Researcher: The target is a bacterial plasmid stabilization protein: MYRIVLSERFQKELKKKIKQDPKLWQKVTKTLKLLSKDINHPSLRLHKLSGRNNWSVSVSKSYRIMINLDNGIIFCVKSGTHEEVY

The starting antibody Fv is: VH: EVQLLESGGGLVQPGGSLRLSCAASGFTFSSYNMSWVRQAPGKGLEWVSSIVHFFGGTYYADSVKGRFTISRDNSKNTLYLQMNSLRAEDTAVYYCARIVYNVERNYIGIDVWGQGTTVTVSS VL: QAVLTQPASLSASPGASASLTCTLRSGFNVGRFHIYWYQQKPGSPPQYLLRYTSDSDKQQGSGVPSRFSGSKDASANAGILLISGLQSEDEADYYCMIAYGQQFVFGGGTKLTVL

Co-folded model of the target and the binder:
């Protein structure tokens, strides 16, 4: 089980998206709980970003979270569409 | 000025319950992760529990899992610790603590401590 | 097998320096951790002193004198709190801490006696 820490950038980005799609809040919350409990769950589609110490996890088909993993801690750096994260 | 003020400590018999409160002021409470840390008489510091501000995720030391519940009320700027099935080894000063972190540099720690509230579990 | 080990006590003279060690258990690499230091005087809560990650990534706590500093000794696998120009008010318990997984892990503390 991992501790989750959220950046100010991540939170600001998410607030903007939730205004446009209120259902996103529920999807993100479910994803963060799952990420904390089982980082290898298939629905997360966890993969490492090439040439970086960052990972990407799936919230939905169109929304992802970029994370850092360090010492059993998950740092949520930013979120958005594929192009916004990558 | 950032302040954390604990209350709700006292004398309780084994098997009893207590609810601790921590009143926060001088910062935007709803934007910070929070923690409880305890110290038995003459002993060192022991982490008890933490709560994430954004989605309310909770974490517990193995010694308290299933007996203690951390919660928060952002409208009252208050952190809580519900302690059930208390044991003699839970006797300690309980500190409310504010968690500080930096996601870009991957650090997390405690920067502000409350005054503490004393819990004594004794017959 | 404690994750963080600190000597139980240390004595030093006023005006001298004290070097307080925080040794990580085998399997933990001090170079990968951010070391937090706290001071606790009798009857008082702990207070944040500083965080040391590297010489380019560190933070002094608010109001903490510059005579308090952190470092790491990679060969000893230890974090180090250095207190120079010791004063009588530095007599206290000192705790190191790391964040690991979902936990904050504290050392057992060092009681520093000045005199």
């Amino acid at each position: 089980m991992y501790r989750i820490v959220l950046s100010e950038r991540f939170q600001k980005e998410l607030k903007k998206k939730i205004k446009q799609d209120p259902k996103l809040w529920q999807k993100v919350t479910k994803t963060l709980k799952l990420l904390s409990k089982d980082i290898n769950h298939p629905s997360l589609r966890l993969h490492k970003l090439s040439g970086r110490n960052n990972w990407s996890v799936s919230v939905s088909k169109s929304y992802r979270i970029m994370i850092n993993l360090d010492n059993g801690i998950i740092f949520c750096v930013k979120s958005g569409t594929h192009e916004e994260v990558y | 000025e950032v302040q954390l003020l604990e209350s709700g400590g006292g004398l309780v018999q084994p098997g009893g319950s207590l609810r601790l409160s921590c009143a926060a002021s001088g910062f935007t409470f709803s934007s910070y992760n929070m923690s409880w840390v305890r110290q038995a008489p003459g002993k060192g510091l022991e982490w008890v529990s933490s709560i994430v501000h954004f989605f309310g995720g909770t974490y517990y030391a193995d010694s308290v899992k299933g007996r203690f519940t951390i919660s928060r009320d952002n409208s009252k700027n208050t952190l809580y610790l519900q302690m059930n099935s208390l044991r003699a080894e839970d006797t300690a000063v309980y500190y409310c603590a504010r968690i500080v972190y930096n996601v870009e540099r991957n650090y997390i720690g405690i920067d502000v401590w409350g005054q503490g509230t004393t819990v004594t579990v004794s017959s | 097998q404690a994750v963080l080990t600190q000597p139980a006590s240390l004595s030093a003279s006023p005006g001298a320096s004290a070097s307080l060690t925080c040794t990580l258990r085998s399997g933990f690499n001090v170079g990968r951790f951010h070391i937090y230091w706290y001071q606790q005087k009798p009857g008082s809560p702990p207070q944040y002193l500083l965080r040391y990650t590297s010489d380019s990534d560190k933070q002094q706590g608010s109001g903490v004198p510059s005579r308090f500093s952190g470092s790491k000794d990679a060969s000893a696998n230890a974090g180090i709190l250095l207190i120079s120009g010791l004063q009588s008010e530095d007599e206290a318990d000192y705790y190191c801490m790391i964040a690991y997984g979902q936990q904050f892990v504290f050392g057992g503390g060092t009681k520093l006696t000045v005199l």

Modeller: All structures and binding changes here are computed predictions, not laboratory measurements.

Researcher: With each chain numbered sequentially, antibody residues marked HC (heavy) or LC (light) and target residues unmarked, how does HC N102S compare with the start?

Modeller: HC Asn102, in CDR-H3, only grazes Phe75. The variant is predicted to outperform the start and becomes the parent sequence. Serine is just as peripheral, but LC Gln102 gains a hydrogen bond to the Tyr2 backbone and contact with Arg3, so the benefit may be indirect.

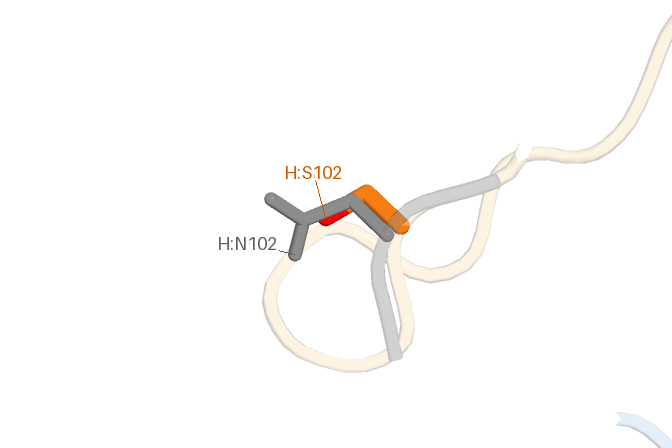
HC N102S, with the old side chain gray and the new one orange; target residues, blue in close-ups, are too distant to appear. The close-ups each come from a single predicted structure, whose polar contacts are dashed; some don't hold up in repeat predictions, and the text doesn't count them.

Researcher: Does HC V52E + LC Q103Y represent an improvement?

Modeller: HC Val52, in CDR-H2, brushes Ile4, and LC Gln103, in CDR-L3, brushes Arg3. The prediction is a large improvement, and both mutations are carried forward. The glutamate rests against Leu6, while the tyrosine stays marginal. HC Phe55 trades Ile4 for Phe10, Leu14 and Trp25. Better burial of that ring may explain the gain, though neither mutation can be credited alone.

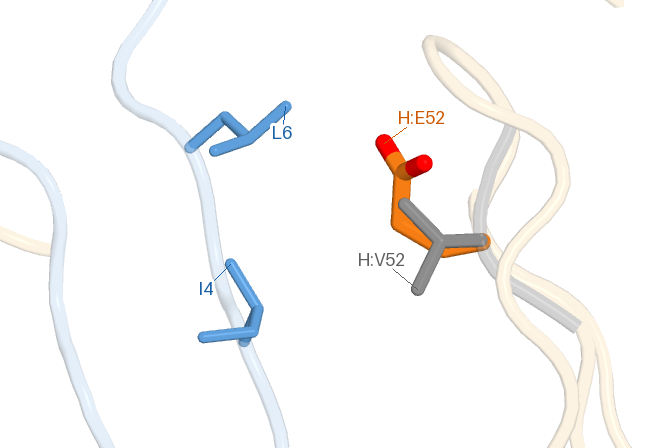
HC V52E with target Ile4 and Leu6.

Researcher: Is binding impaired by HC H53N + LC T53Y?

Modeller: HC His53 hydrogen-bonds to Gln11, while LC Thr53, in CDR-L2, has no lasting contact. Predicted binding is preserved, and the parent sequence stays. Asparagine loses the bond, and tyrosine finds no partner. HC Asn106 gains a hydrogen bond to Asp70, which might offset some of the loss.

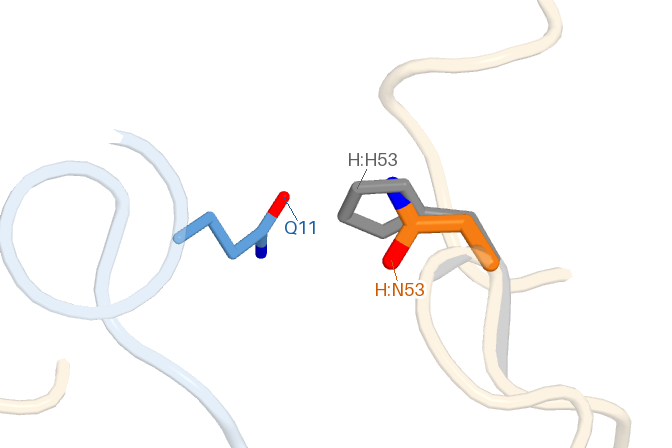
HC H53N with target Gln11.

Researcher: Tighter or looser binding after LC G101S?

Modeller: LC Gly101, in CDR-L3, shares a backbone-to-backbone hydrogen bond with Asn71. The prediction is neither, really, so glycine stays. Serine keeps that bond and adds one to the Met1 backbone. A bond to a potentially mobile chain end may be worth little more than the water it displaces.

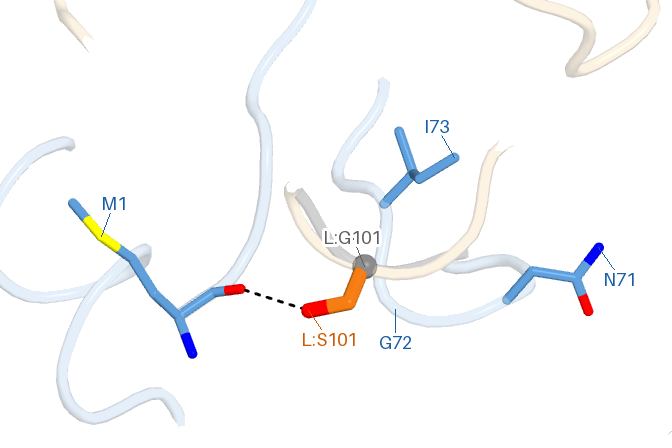
LC G101S with target Met1, Asn71, Gly72 and Ile73.

Researcher: How does HC F54I + LC R32Y compare with the parent sequence in affinity?

Modeller: HC Phe54, in CDR-H2, lies against Leu6, Gln11, Leu14, Lys15 and Trp25. LC Arg32, in CDR-L1, forms a salt bridge with Asp70 and bonds through its backbone to Asn71. The variant is predicted to fall far short. Isoleucine misses Leu14 and Lys15, tyrosine keeps only the backbone bond, and HC His53 lets go of Gln11. Lost packing and lost charge pairing could both contribute.

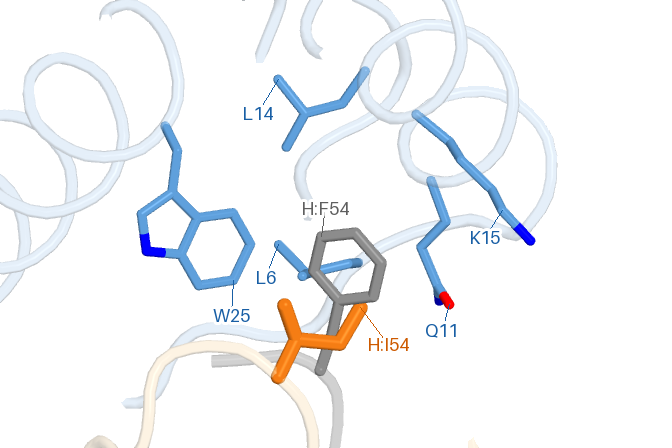
HC F54I with target Leu6, Gln11, Leu14, Lys15 and Trp25.

Researcher: Is HC F54L + LC G101N an improvement?

Modeller: This replaces the same ring beside the target's helices, and the glycine bonded to Asn71. The prediction is a large regression. Asparagine retains the backbone bond, but leucine also misses Leu14 and Lys15, and HC Ser50 loses its hydrogen bond to Arg3. Hydrophobicity without the ring's reach seems insufficient, although the asparagine may share the blame.

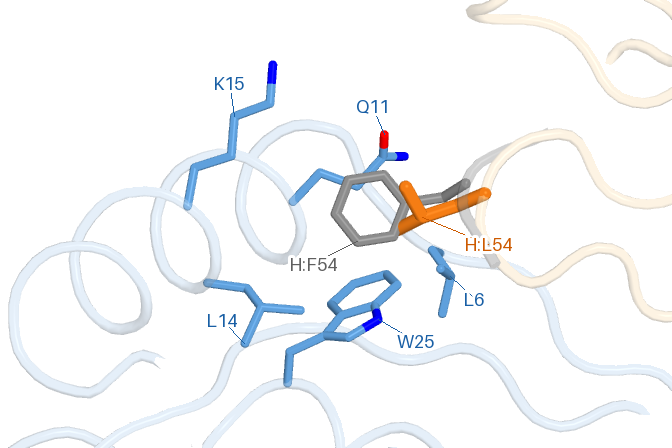
HC F54L with target Leu6, Gln11, Leu14, Lys15 and Trp25.

Researcher: Does HC F55L + HC N106Y impair binding?

Modeller: HC Phe55 nestles among Leu6, Phe10, Leu14, Trp25, Val28, Thr29 and Leu32. HC Asn106, in CDR-H3, hydrogen-bonds to Asn68 and touches Asp70 and Phe75. Modelled binding is severely impaired. Leucine keeps only Leu6, Trp25 and Leu32, whereas tyrosine retains the asparagine's partners. An underfilled hydrophobic pocket is a plausible cause, though tyrosine's bulk could also cost something.

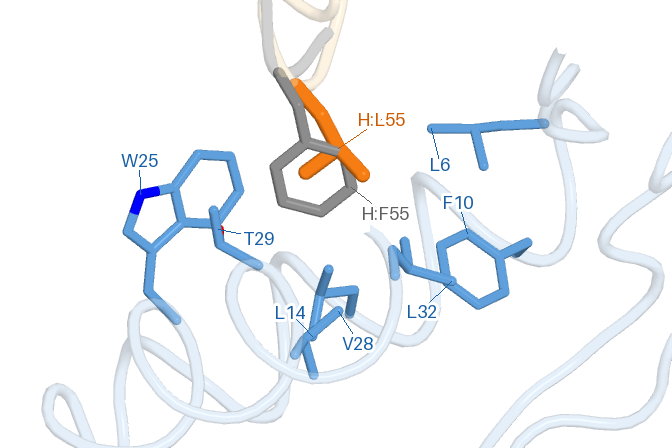
HC F55L with target Leu6, Phe10, Leu14, Trp25, Val28, Thr29 and Leu32.

Researcher: Tighter or looser with HC V103M?

Modeller: HC Val103, in CDR-H3, sits against Ser7, Phe75 and Val77, with its backbone bonded to Asn68. Binding is predicted to be looser. Methionine keeps the packing but loses the bond, and HC Phe55 slips away from Phe10, Leu14 and Trp25. A compact, branched side chain probably seats the loop better on these strands.

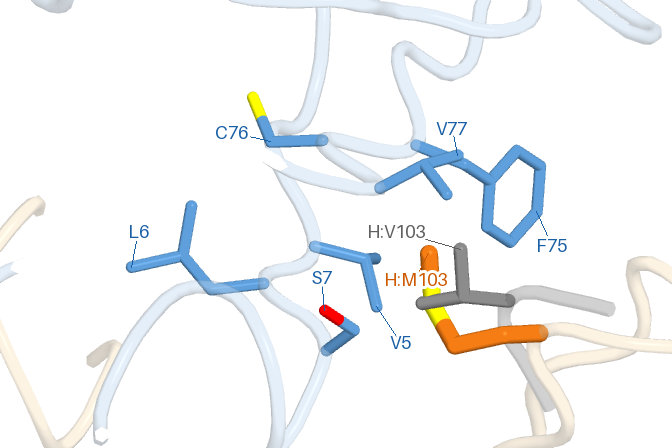
HC V103M with target Val5, Leu6, Ser7, Phe75, Cys76 and Val77.

Researcher: How does HC N106S + LC Q102M measure up against the parent sequence?

Modeller: HC Asn106 engages Asn68, Asp70 and Phe75, while LC Gln102 touches Met1 and bonds through its backbone to Arg3. Expected affinity falls far short. Serine keeps the same partners. Methionine touches Arg3 but loses the bond and the Met1 contact, and the salt bridge from LC Arg32 to Asp70 disappears. These polar links may matter, but the mutations' effects cannot be separated.

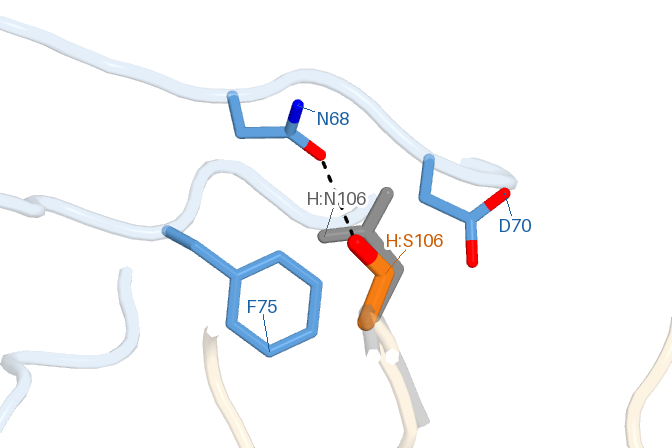
HC N106S with target Asn68, Asp70 and Phe75.

Researcher: Does HC H53Q improve binding?

Modeller: HC His53, in CDR-H2, supplies the hydrogen bond to Gln11 on a target helix. The prediction is a regression. Glutamine hardly reaches Gln11, and HC Phe55 loses Phe10. Yet the earlier asparagine variant lost both interactions and held level, so those losses alone don't explain this result.

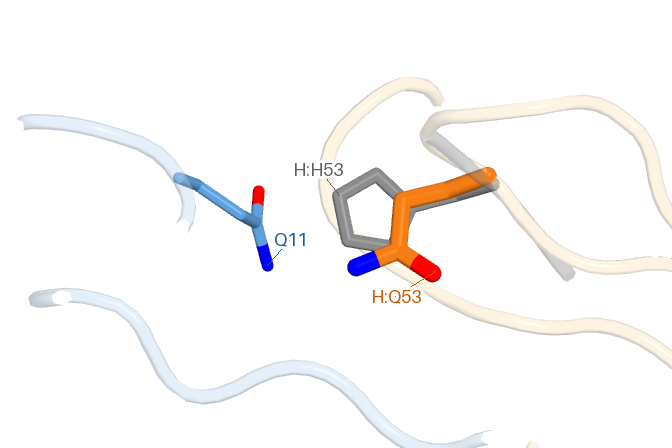
HC H53Q with target Gln11.

Researcher: Is binding impaired by HC F54I + HC T58I?

Modeller: HC Phe54 spans Leu6 and the neighbouring helices, while HC Thr58 just skims Met1. Predicted binding is greatly impaired. HC Ile58 remains peripheral, and HC Ile54 holds only Leu6 and Trp25. The bond from HC Ser50 to Arg3 also goes. Suspicion again falls on the missing ring, though that change is not isolated.

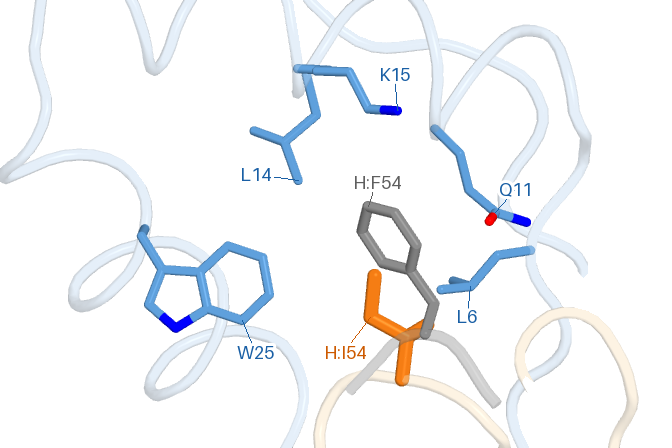
HC F54I with target Leu6, Gln11, Leu14, Lys15 and Trp25.

Researcher: Tighter or looser after HC F54L + HC Y59F?

Modeller: HC Phe54 covers that same patch. HC Tyr59, also in CDR-H2, leans on Met1 and Arg3 and hydrogen-bonds to the Ile4 backbone. Computed binding is looser. Leucine again gives up Leu14 and Lys15, while HC Phe59 keeps its packing but has no hydroxyl for the bond. Either loss could contribute. The drop is smaller than with HC F54L + LC G101N, suggesting that the accompanying mutation matters.

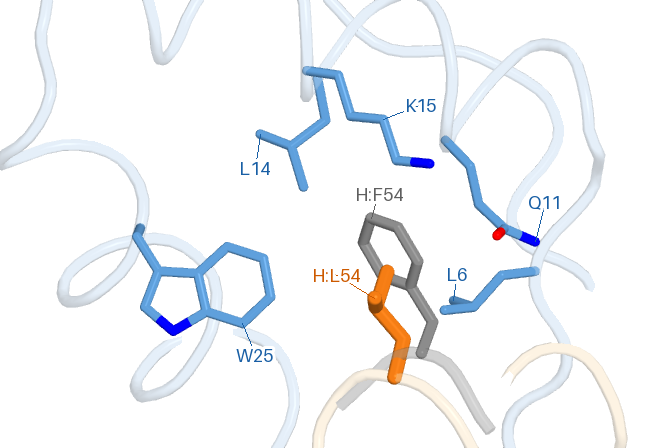
HC F54L with target Leu6, Gln11, Leu14, Lys15 and Trp25.

Researcher: How does the affinity of HC F55L + LC Y100S compare?

Modeller: HC Phe55 fills the hydrophobic pocket, and LC Tyr100, in CDR-L3, lies against Asn71. The variant is predicted to fall short of the parent sequence. Leucine reaches only Leu6 and Trp25, and serine scarcely meets Asn71. Both swap a ring for something smaller, probably burying less surface.

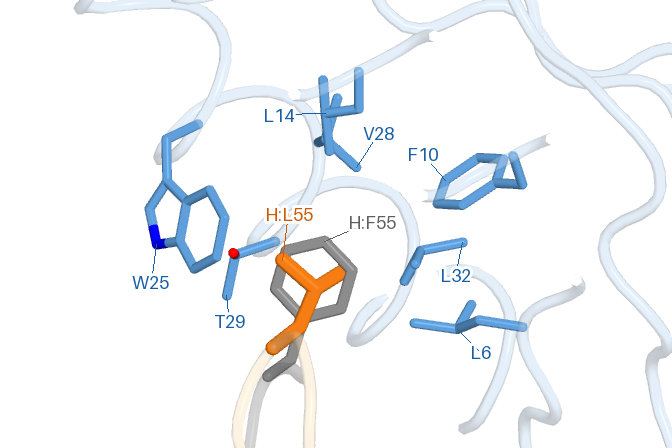
HC F55L with target Leu6, Phe10, Leu14, Trp25, Val28, Thr29 and Leu32.

Researcher: Does HC G57F + HC I99E represent an improvement?

Modeller: HC Gly57, in CDR-H2, has no consistent contact, and HC Ile99, in CDR-H3, only grazes Arg3. Yes, an improvement is predicted, and both mutations join the parent sequence. Phenylalanine reaches Ile4, Thr29, Leu32 and Lys33, while glutamate forms a salt bridge with Arg3. The wider hydrophobic footprint and the complementary charge may each help.

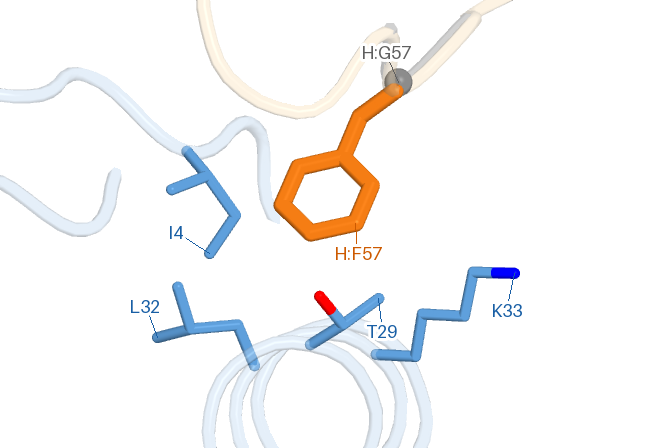
HC G57F with target Ile4, Thr29, Leu32 and Lys33.

Researcher: Does HC Y59W + LC R32L impair binding?

Modeller: HC Tyr59 contacts Arg3 and bonds to the Ile4 backbone, while LC Arg32 pairs with Asp70 and bonds to Asn71. Predicted binding is preserved, and the parent sequence is unchanged. Tryptophan lies against Arg3 and Ile4 and bonds to the Tyr2 backbone instead. Leucine keeps the backbone bond to Asn71 but forfeits the salt bridge. Either that bridge is dispensable or tryptophan compensates.

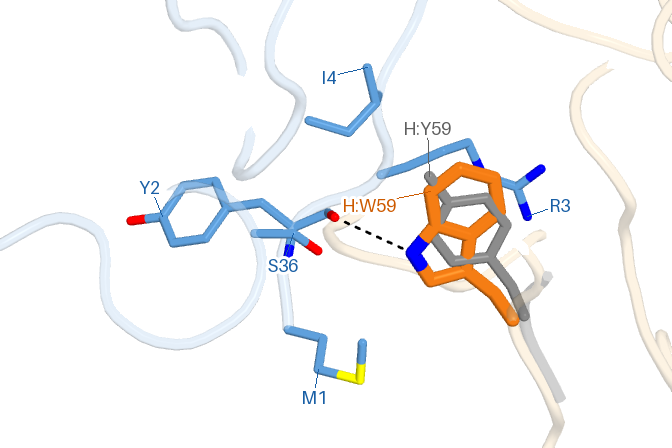
HC Y59W with target Met1, Tyr2, Arg3, Ile4 and Ser36.

Researcher: Which variant ranks highest overall?

Modeller: The one carrying HC V52E + HC G57F + HC I99E + HC N102S + LC Q103Y, which has a confidently modelled interface and is predicted to bind far better than the start: VH: EVQLLESGGGLVQPGGSLRLSCAASGFTFSSYNMSWVRQAPGKGLEWVSSIEHFFGFTYYADSVKGRFTISRDNSKNTLYLQMNSLRAEDTAVYYCAREVYSVERNYIGIDVWGQGTTVTVSS VL: QAVLTQPASLSASPGASASLTCTLRSGFNVGRFHIYWYQQKPGSPPQYLLRYTSDSDKQQGSGVPSRFSGSKDASANAGILLISGLQSEDEADYYCMIAYGQYFVFGGGTKLTVL

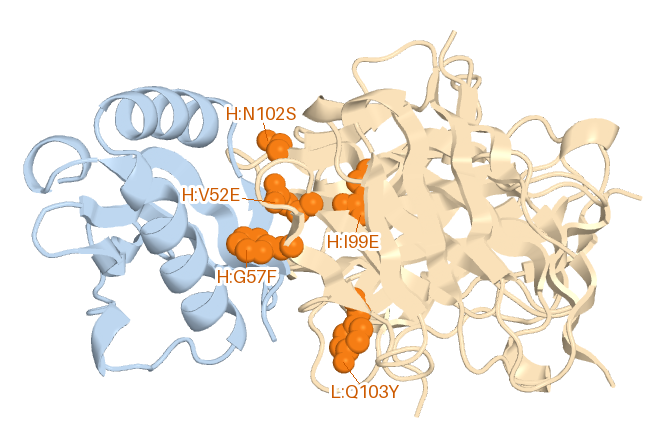
The whole complex, with the target pale blue, the binder pale orange and side chains that differ from the start as orange spheres.

Researcher: What does this target want from a binder?

Modeller: The predictions favor phenylalanines at HC 54, 55 and 57, covering the largely hydrophobic surface formed by Ile4, Leu6 and the helices, with HC Glu52 and HC His53 alongside. On the strands, they favor a compact HC Val103 against Phe75 and Val77, an acidic HC Glu99 beside Arg3, and an aromatic hydrogen-bond donor at HC 59 to reach the target's backbone. The best variant also has a small HC Ser102, and keeps hydrogen bonds from HC Tyr101 to the Leu6 backbone, HC Asn106 to Asn68, and the CDR-L3 backbone to Arg3 and Asn71.

They argue against aliphatic replacements for HC Phe54 or HC Phe55, methionine at HC 103, glutamine at HC 53, and HC N106S + LC Q102M. Many of these preferences rest on paired mutations, so they are firmer for the combinations than for any one residue.